# A nanobody against an ArnR1-like winged helix-turn-helix domain

A helical glutamate, with arginines for neighbours, marks this site on an ArnR1-like winged helix-turn-helix domain-containing protein from the TACK group. Nearby lie a proline-bearing loop, a leucine and valine on another helix, and some strand residues. The sequence shown may be just one domain of the protein.

Target: MSVLMDAHLRILRRLERAGPEGVVASELIPDRVAREFVLKYLASKGLIVRRRKFRGERVFITTKGLVLLRDYGDGVT

Starting nanobody: EVQLVESGGGLVQAGGSLGLSCSASGLTSSLLYMGWYRQAPGKQREFVARIYVTGRTFYADTVKGRFTISRDNAKNTVYLQMNSLKPEDTAVYYCSSKGAGEPPYWGQGTLVTVSS

Backbone model:
Amino acid sequence: MSVLMDAHLRILRRLERAGPEGVVASELIPDRVAREFVLKYLASKGLIVRRRKFRGERVFITTKGLVLLRDYGDGVT
Amino acid sequence: EVQLVESGGGLVQAGGSLGLSCSASGLTSSLLYMGWYRQAPGKQREFVARIYVTGRTFYADTVKGRFTISRDNAKNTVYLQMNSLKPEDTAVYYCSSKGAGEPPYWGQGTLVTVSS
């Protein structure tokens, strides 16, 4: 059973708000070490998709990520 | 091949209302969302509204409280109800959809003209 921290949910919420263009990975998590650790985890759970671009990486939420937010979604208020 | 077809555009007076629809066909997998963008002459295309497969909706600040997006899941059709229209809402409205990490699909657009 996977455990999601509040920071993970905030990242998913930001991706949901950003929509089809996604978010540049460095804007999402500025610290390189933390960014790789967190994004690798979220991708391993199927919650995001990572796409490498010329000037960096963009991150997109998946349907699984959206469903997870719906199920946990009210917990951050 | 995914095809998005918009309808409902036209001429309307300021303060009036207009409903747009967009039907998707040719789908090979579930779409993540459906949504609307608009482009006025000489301006960049801008986000208007989006509805995710979960039913969650998002709106541009410039249309909140005036526009409502909704979806008929059985028909793969999205609707945009536009109320309290302003001349500034004049634009070509495009339907859009995509899966995660894929390029978006776009319709051909439908013109909405709001006159005083």
């Amino acid at each position: 059973m996977s455990v999601l921290m509040d920071a993970h949910l905030r990242i998913l919420r930001r991706l949901e708000r950003a929509g089809p263009e996604g978010v540049v990975a460095s804007e999402l998590i500025p610290d390189r070490v933390a960014r790789e650790f967190v994004l690798k985890y979220l991708a391993s759970k199927g919650l995001i998709v990572r796409r490498r671009k010329f000037r960096g990486e963009r991150v997109f939420i998946t349907t699984k990520g959206l469903v997870l937010l719906r199920d946990y979604g009210d917990g951050v208020t | 091949e995914v095809q998005l077809v918009e309808s409902g555009g036209g001429l309307v007076q300021a303060g009036g209302s207009l409903g747009l629809s967009c039907s998707a066909s040719g789908l090979t997998s579930s779409l993540l969302y459906m949504g609307w963008y608009r482009q006025a002459p000489g301006k960049q295309r801008e986000f208007v509204a989006r509805i995710y497969v979960t039913g969650r909706t998002f709106y541009a600040d410039t249309v909140k409280g005036r526009f409502t997006i909704s979806r008929d899941n059985a028909k793969n059709t999205v609707y945009l109800q536009m109320n309290s229209l302003k001349p500034e809402d004049t634009a070509v409205y495009y339907c859009s959809s995509k899966g995660a990490g894929e390029p978006p699909y776009w319709g051909q657009g439908t013109l909405v003209t709001v006159s005083s």

All structures here are computed, and every statement about binding is a prediction drawn from the modelled interface, not a measurement. Numbering runs sequentially along each chain, without an antibody scheme. Every substitution is in the nanobody, and each mutant is built on and compared with the baseline, the best design so far.

## 1. p.Tyr52Pro + p.Val53Leu + p.Thr54Met

In CDR2, Tyr52 hydrogen-bonds to the backbone of target Glu16 and lies against that residue and Leu66. Val53 grazes target Thr63 and Leu66, while Thr54 rests on Leu66 and Val67. The mutant is expected to be a weaker binder. It has no reliable placement on the target. Proline removes the ring and hydroxyl and may distort the loop, but the three effects cannot be separated.

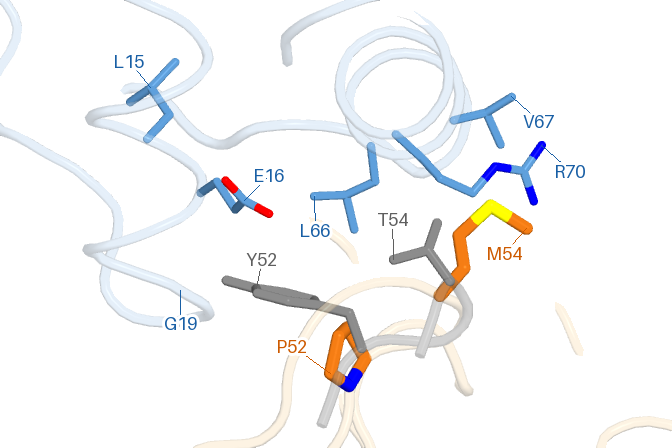
Substitutions p.Tyr52Pro and p.Thr54Met near target Glu16, Leu66 and Val67, with old side chains gray, new ones orange and target residues blue. The close-ups each come from a single predicted structure, whose polar contacts are dashed; the text goes by what most predictions agree on, which may be fewer bonds.

## 2. p.Phe58Arg

The ring of CDR2 Phe58 lies against target Glu16 and Arg17. With arginine here, the modelled interaction gets much weaker, and the binding geometry is uncertain. Arginine could in principle pair with the glutamate, but it probably sacrifices useful ring packing while bringing positive charge toward target Arg13 and Arg17.

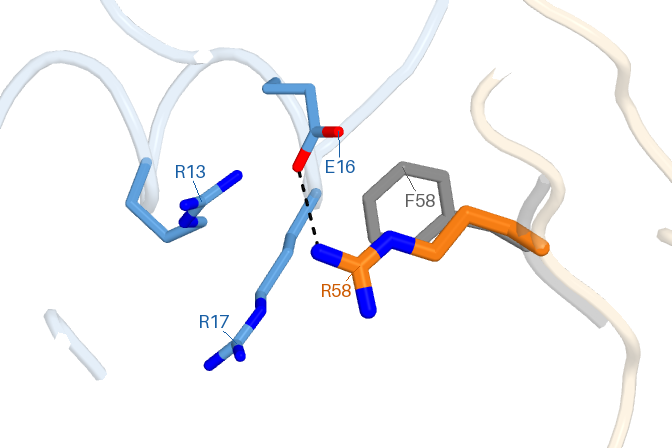
Substitution p.Phe58Arg beside target Arg13, Glu16 and Arg17.

## 3. p.Phe58Asn

A small, neutral amide replaces the same ring over target Glu16 and Arg17. This mutant is expected to be a much weaker binder, and no trustworthy arrangement of the complex emerges. Since asparagine is uncharged, repulsion cannot be the whole story at this position. Losing the broad aromatic face is a likely common cause.

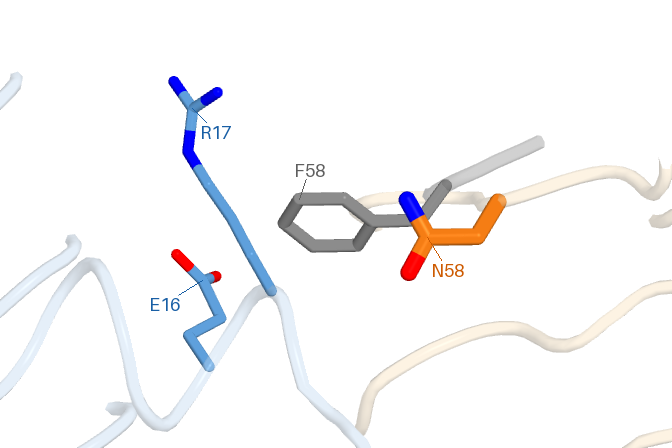
Substitution p.Phe58Asn beside target Glu16 and Arg17.

## 4. p.Phe58Ile

Isoleucine puts a branched hydrocarbon where Phe58 meets target Glu16 and Arg17. The modelled interaction gets weaker, though by less than with arginine or asparagine. The nanobody's placement is again doubtful. Hydrophobicity seems to help only partly, perhaps because a flat ring fits better along these long target side chains.

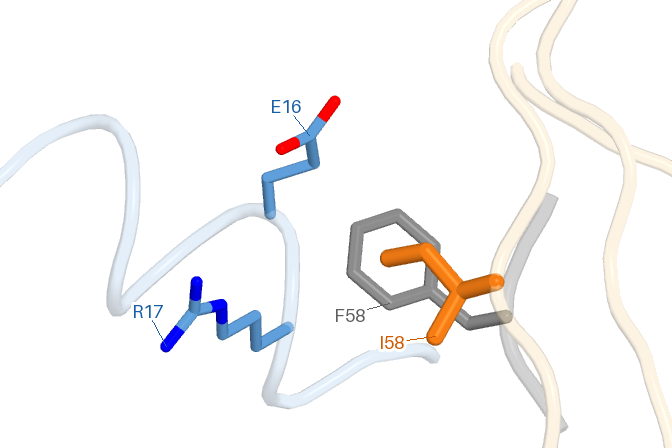
Substitution p.Phe58Ile next to target Glu16 and Arg17.

## 5. p.Tyr52Asn + p.Arg56Leu + p.Ala100Gln

Tyr52 touches target Glu16 and Leu66, CDR2 Arg56 forms a salt bridge with Glu16, and CDR3 Ala100 sits against target Thr62. The modelled interaction is essentially unchanged, so the baseline stays.

Asn52 keeps only the Leu66 contact, and Leu56 touches Glu16 without a charge pair. Gln100 stays on Thr62 and adds a hydrogen bond to the target's Thr63 backbone. Elsewhere, the nanobody's Tyr33 and Thr54 gain contacts, Leu32 loses one, and Arg50 and Lys98 lose hydrogen bonds. Gains and losses may simply cancel.

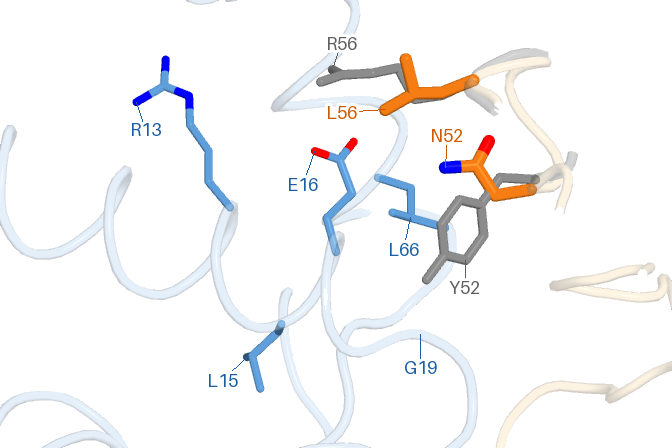
Substitutions p.Tyr52Asn and p.Arg56Leu around target Glu16 and Leu66.

## 6. p.Leu32Phe

In CDR1, Leu32 nestles against target Thr62 and Leu66. Phenylalanine leaves the modelled interaction about as strong as before and is not adopted. The ring keeps Leu66 and exchanges Thr62 for Thr63, suggesting that this patch accepts a larger nonpolar group without rewarding it.

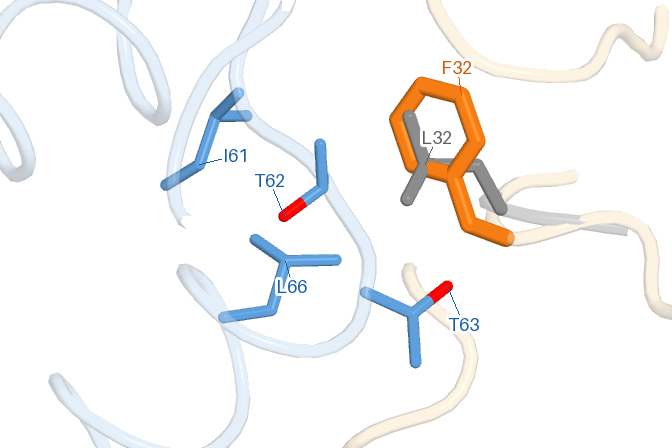
Substitution p.Leu32Phe near target Thr62, Thr63 and Leu66.

## 7. p.Arg50Trp

CDR2 Arg50 hydrogen-bonds to the backbone of target Glu16 and Arg17 and lies along Gly19 and Pro20. The tryptophan mutant is expected to be a stronger binder and becomes the baseline.

Trp50 contacts only Pro20. The nanobody's Tyr33 reaches target Gly19 and its Ala100 reaches Val49, while Phe58 slips off Glu16 and Arg56 approaches the like-charged target Arg17. Aromatic rings often pair well with proline, which may outweigh the lost hydrogen bonds here.

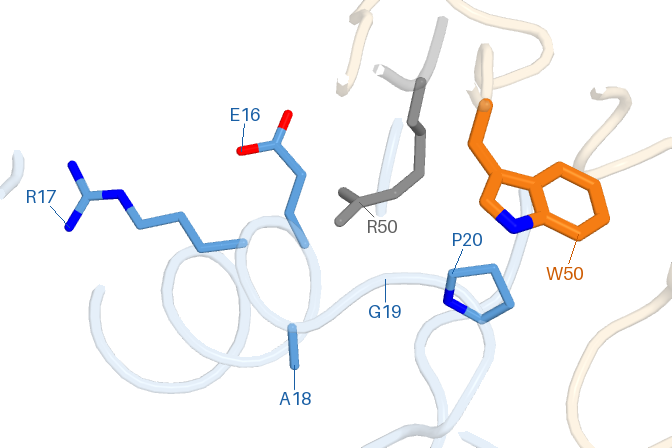
Substitution p.Arg50Trp beside the target stretch from Glu16 to Pro20.

## 8. p.Arg56Pro + p.Phe58Ser + p.Ala100Phe

Arg56 pairs with target Glu16, close to Arg13 and Arg17. Phe58 now only brushes Arg17, and Ala100 touches target Val49 and Thr62. Together these substitutions make the modelled interaction much weaker, with no dependable docking position. Removing the ring at 58 fits the earlier losses, but the missing salt bridge, a constraining proline or bulk at 100 could also contribute.

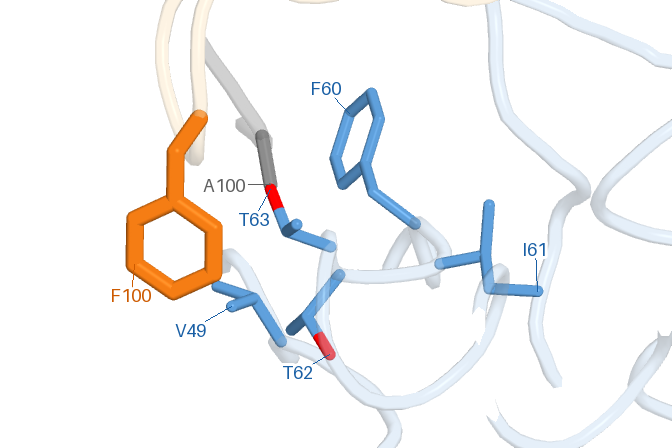
Substitution p.Ala100Phe near target Val49, Phe60 and Thr62.

## 9. p.Thr28Ile + p.Trp50Arg + p.Phe58Tyr

Thr28 in CDR1 has no consistent contact with the target. Trp50 rests on target Pro20, and Phe58 skims Arg17. The modelled interaction gets stronger, and all three substitutions carry forward.

Tyr58 lies against target Glu16 and Arg17 and hydrogen-bonds to Glu16. The restored Arg50 touches Pro20 and bonds to the Arg17 backbone. Ile28 makes no lasting contact, and the nanobody's contacts with target Gly19 and Val49 lapse. Tyrosine's hydroxyl is a plausible source of the gain, although this mutant does not isolate it.

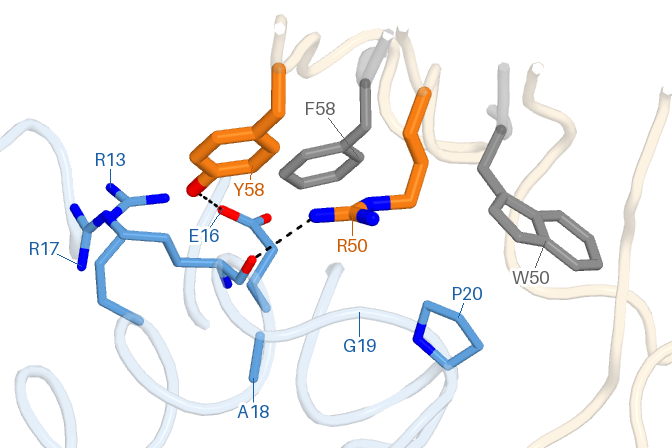
Substitutions p.Trp50Arg and p.Phe58Tyr near target Glu16, Arg17 and Pro20.

## 10. p.Arg50Lys

Lysine keeps the charge of Arg50, which touches target Pro20 and bonds to the Arg17 backbone. The result is expected to be a much weaker binder.

Lys50 bonds instead to the backbone of target Glu16 and Ala18 and leaves Pro20. The nanobody's Tyr33 also leaves that proline, and Lys98 loses its hydrogen bond there. A broad, flat group, which arginine and tryptophan share, seems to matter more than charge.

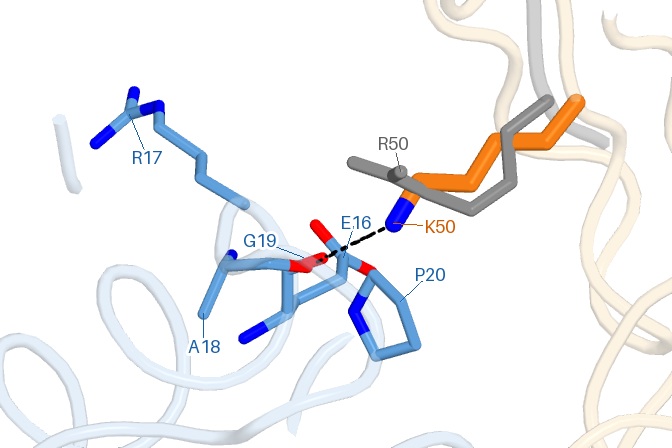
Substitution p.Arg50Lys near target Glu16, Arg17, Ala18 and Pro20.

## 11. p.Lys98Gly

CDR3 Lys98 lies against target Pro20 and hydrogen-bonds to its backbone. With glycine, the modelled interaction gets much stronger, making this mutant the baseline.

Gly98 has no persistent target contact, and the only addition is Thr54 of the nanobody meeting target Val67 again. The contacts do not explain so large a gain. Glycine may let CDR3 settle more comfortably, or spare the cost of burying a charged amine.

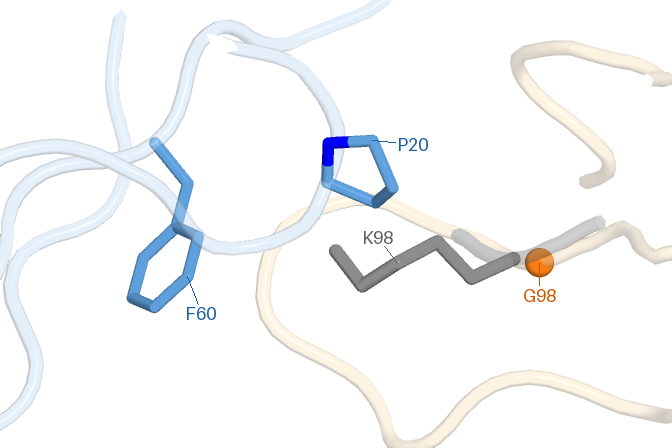
Substitution p.Lys98Gly near target Pro20 and Phe60.

## 12. p.Gly101Arg

Gly101 in CDR3 makes only glancing contact with target Arg51 and Phe60. The arginine mutant is expected to be a weaker binder.

Arg101 presses against target Val49 and Arg51, bringing two positive charges together, and the salt bridge from nanobody Glu102 to Arg51 disappears. Contacts of Leu32 with target Thr62 and Thr54 with target Val67 also go. Repulsion and crowding probably outweigh the added packing.

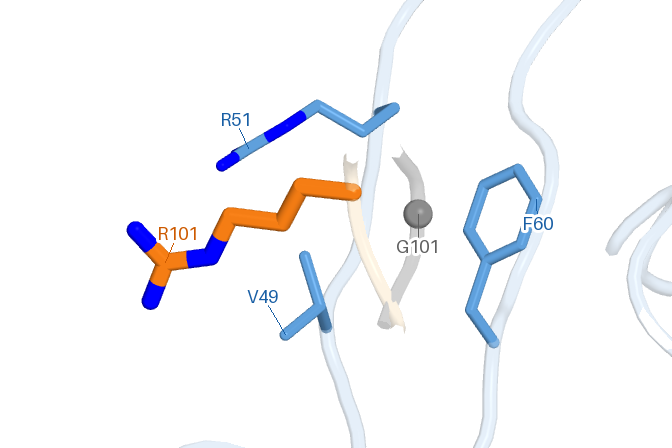
Substitution p.Gly101Arg beside target Val49, Arg51 and Phe60.

## 13. p.Arg50Thr

Short, polar threonine replaces the arginine that reaches target Pro20 and the Arg17 backbone. The modelled interaction gets weaker. Thr50 holds no regular contact with the target, and nanobody Arg56 moves near the like-charged target Arg17. Threonine appears too short to cover the proline as arginine and tryptophan do.

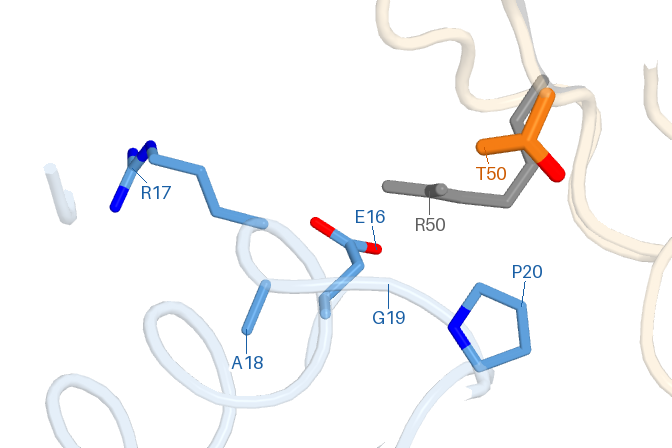
Substitution p.Arg50Thr opposite target Arg17, Gly19 and Pro20.

## 14. p.Tyr33Phe

CDR1 Tyr33 rests against target Pro20, and phenylalanine removes just its hydroxyl. The mutant is expected to bind about as well as the baseline, which is retained. Phe33 makes the same contact, so the ring probably does the work.

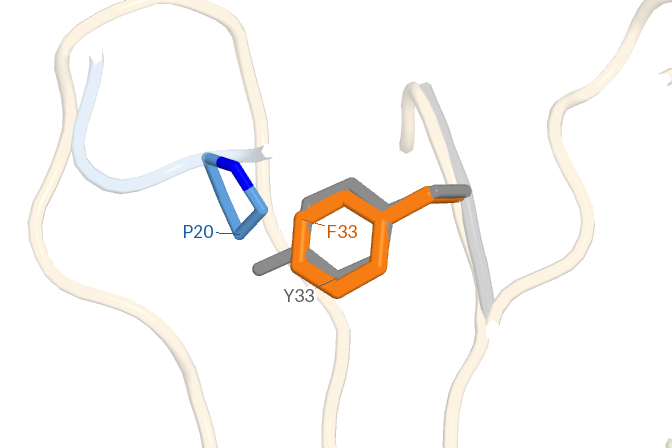
Substitution p.Tyr33Phe beside target Pro20.

## 15. p.Tyr52Asp + p.Arg56Thr + p.Tyr58Phe

All three original residues engage target Glu16: Tyr52 through its backbone, Arg56 by a salt bridge and Tyr58 by a hydrogen bond. The modelled interaction gets much weaker.

Asp52 still touches target Leu66 but sets a negative charge near Glu16. Thr56 hydrogen-bonds to target Arg70 instead, and Phe58 keeps the packing without the hydrogen bond. Nanobody Arg50 regains a bond to the Glu16 backbone. Stripping away the glutamate's partners while adding a like charge is the likely cause, though the individual shares are unknown.

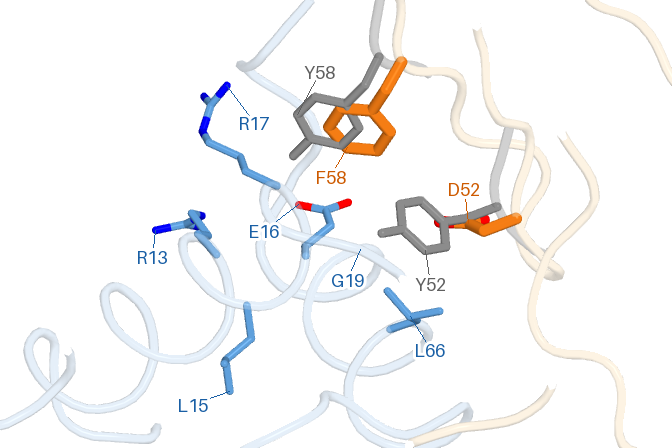
Substitutions p.Tyr52Asp and p.Tyr58Phe around target Glu16, Arg17 and Leu66.

## 16. p.Leu32Ile

Leu32 now touches target Thr62, Thr63 and Leu66. Its isomer leaves the modelled interaction effectively the same, and leucine stays. Ile32 gives up Thr62 but keeps the other contacts, much like phenylalanine. The exact shape of this nonpolar side chain seems unimportant.

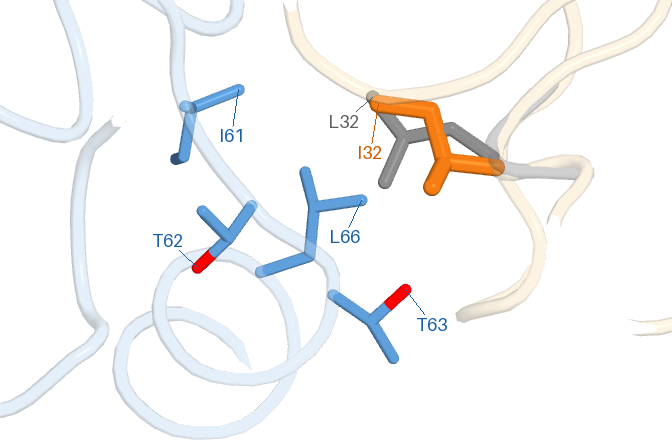
Substitution p.Leu32Ile near target Thr62, Thr63 and Leu66.

## 17. p.Tyr33Pro

Proline takes the place of the aromatic ring resting on target Pro20. This mutant is expected to be a much weaker binder, and its position on the target cannot be assigned with confidence. Given that phenylalanine is tolerated, the loss probably reflects the missing aromatic face, a disturbed CDR1 backbone, or both.

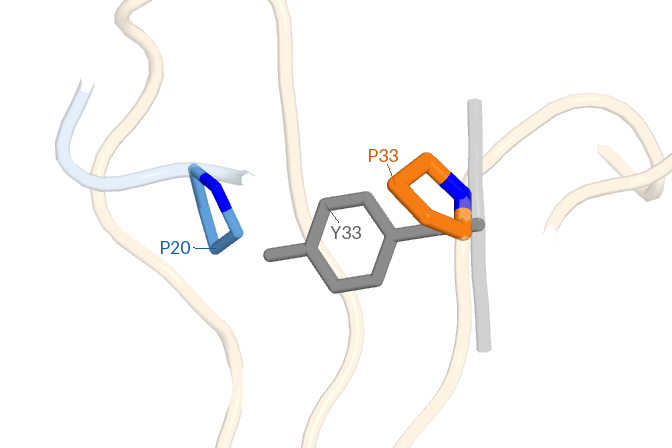
Substitution p.Tyr33Pro opposite target Pro20.

## 18. p.Arg56Glu + p.Tyr58Lys + p.Ala100Leu

Arg56 and Tyr58 both bond to target Glu16, with Tyr58 also covering Arg17, while Ala100 touches target Thr62. The modelled interaction gets much weaker, and no credible binding arrangement remains. Glu56 could repel its former partner, and Lys58 lacks the ring favored at that position. The part played by Leu100 cannot be read from this combination.

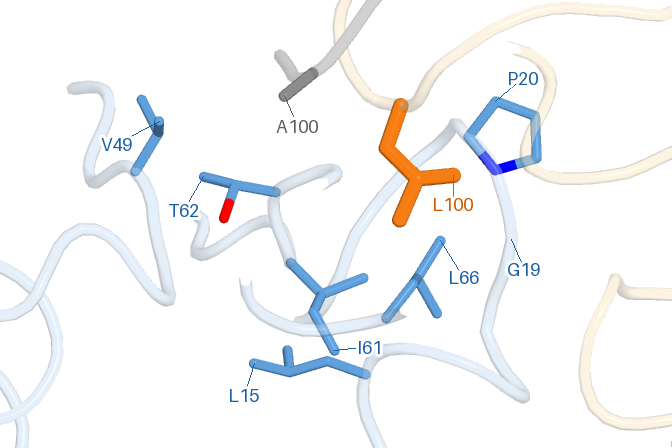
Substitution p.Ala100Leu, one of this mutant's three, near target Pro20, Ile61 and Thr62.

## 19. p.Ala100Leu

Here leucine alone replaces the alanine that sits against target Thr62. The mutant is expected to be a much weaker binder.

Leu100 contacts target Pro20 and Ile61 instead. Nanobody Arg50 loses Pro20, and Leu32 loses target Thr62 and Leu66. The branched side chain seems to wedge into a different spot and displace its neighbours. Size alone may not be the issue, since glutamine stays on Thr62 in mutant 5, albeit with other substitutions present.

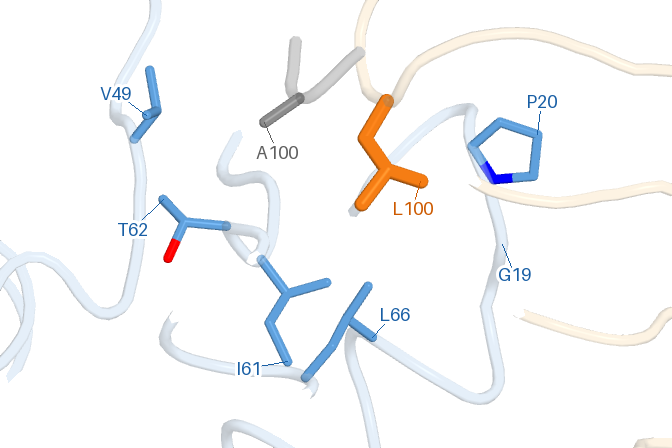
Substitution p.Ala100Leu among target Pro20, Ile61, Thr62 and Leu66.

## The best design

The best design is mutant 11, which differs from the start by p.Thr28Ile + p.Phe58Tyr + p.Lys98Gly. It is expected to be a much stronger binder than the starting nanobody, and its interface is modelled with confidence.

Final nanobody: EVQLVESGGGLVQAGGSLGLSCSASGLISSLLYMGWYRQAPGKQREFVARIYVTGRTYYADTVKGRFTISRDNAKNTVYLQMNSLKPEDTAVYYCSSGGAGEPPYWGQGTLVTVSS

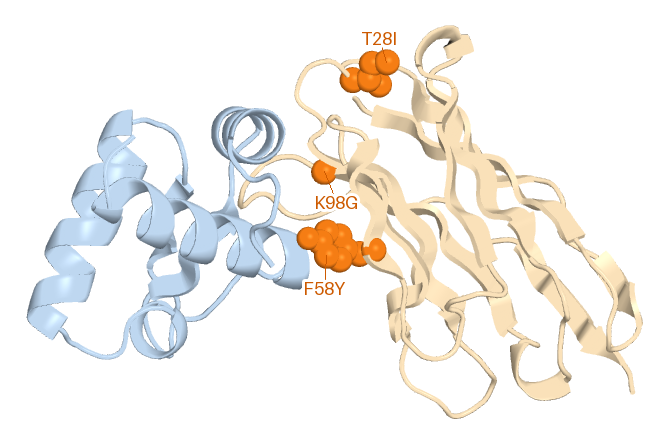
The whole final complex, with the target pale blue, the nanobody pale orange and side chains that differ from the start shown as orange spheres.

## What the predictions favor

Around target Glu16 and Arg17, the predictions favor an aromatic ring at nanobody position 58, probably best as tyrosine. Tyr52 and Arg56 complete the grip on Glu16, although they are replaceable in one combination. Acidic residues at 52 or 56 appear only in mutants predicted to be much weaker.

Target Pro20 is best met by tyrosine or phenylalanine at 33 and a large, flat-ended side chain at 50. Arginine serves there in the final design, and tryptophan outdoes it in the starting background. Framework Tyr37 adds a hydrogen bond to the neighbouring target Glu21.

The patch around target Leu66 accepts leucine, isoleucine or phenylalanine at nanobody position 32, with Thr54 alongside. In CDR3, the predictions favor glycine at 98 and 101 and alanine at 100, with Glu102 free to pair with target Arg51.

They disfavor proline at 33, lysine or threonine at 50, non-aromatic residues at 58, lysine at 98, leucine at 100 and arginine at 101. An existing hydrogen bond is not reason enough to keep a side chain: the largest predicted gain comes from removing one that makes such a bond.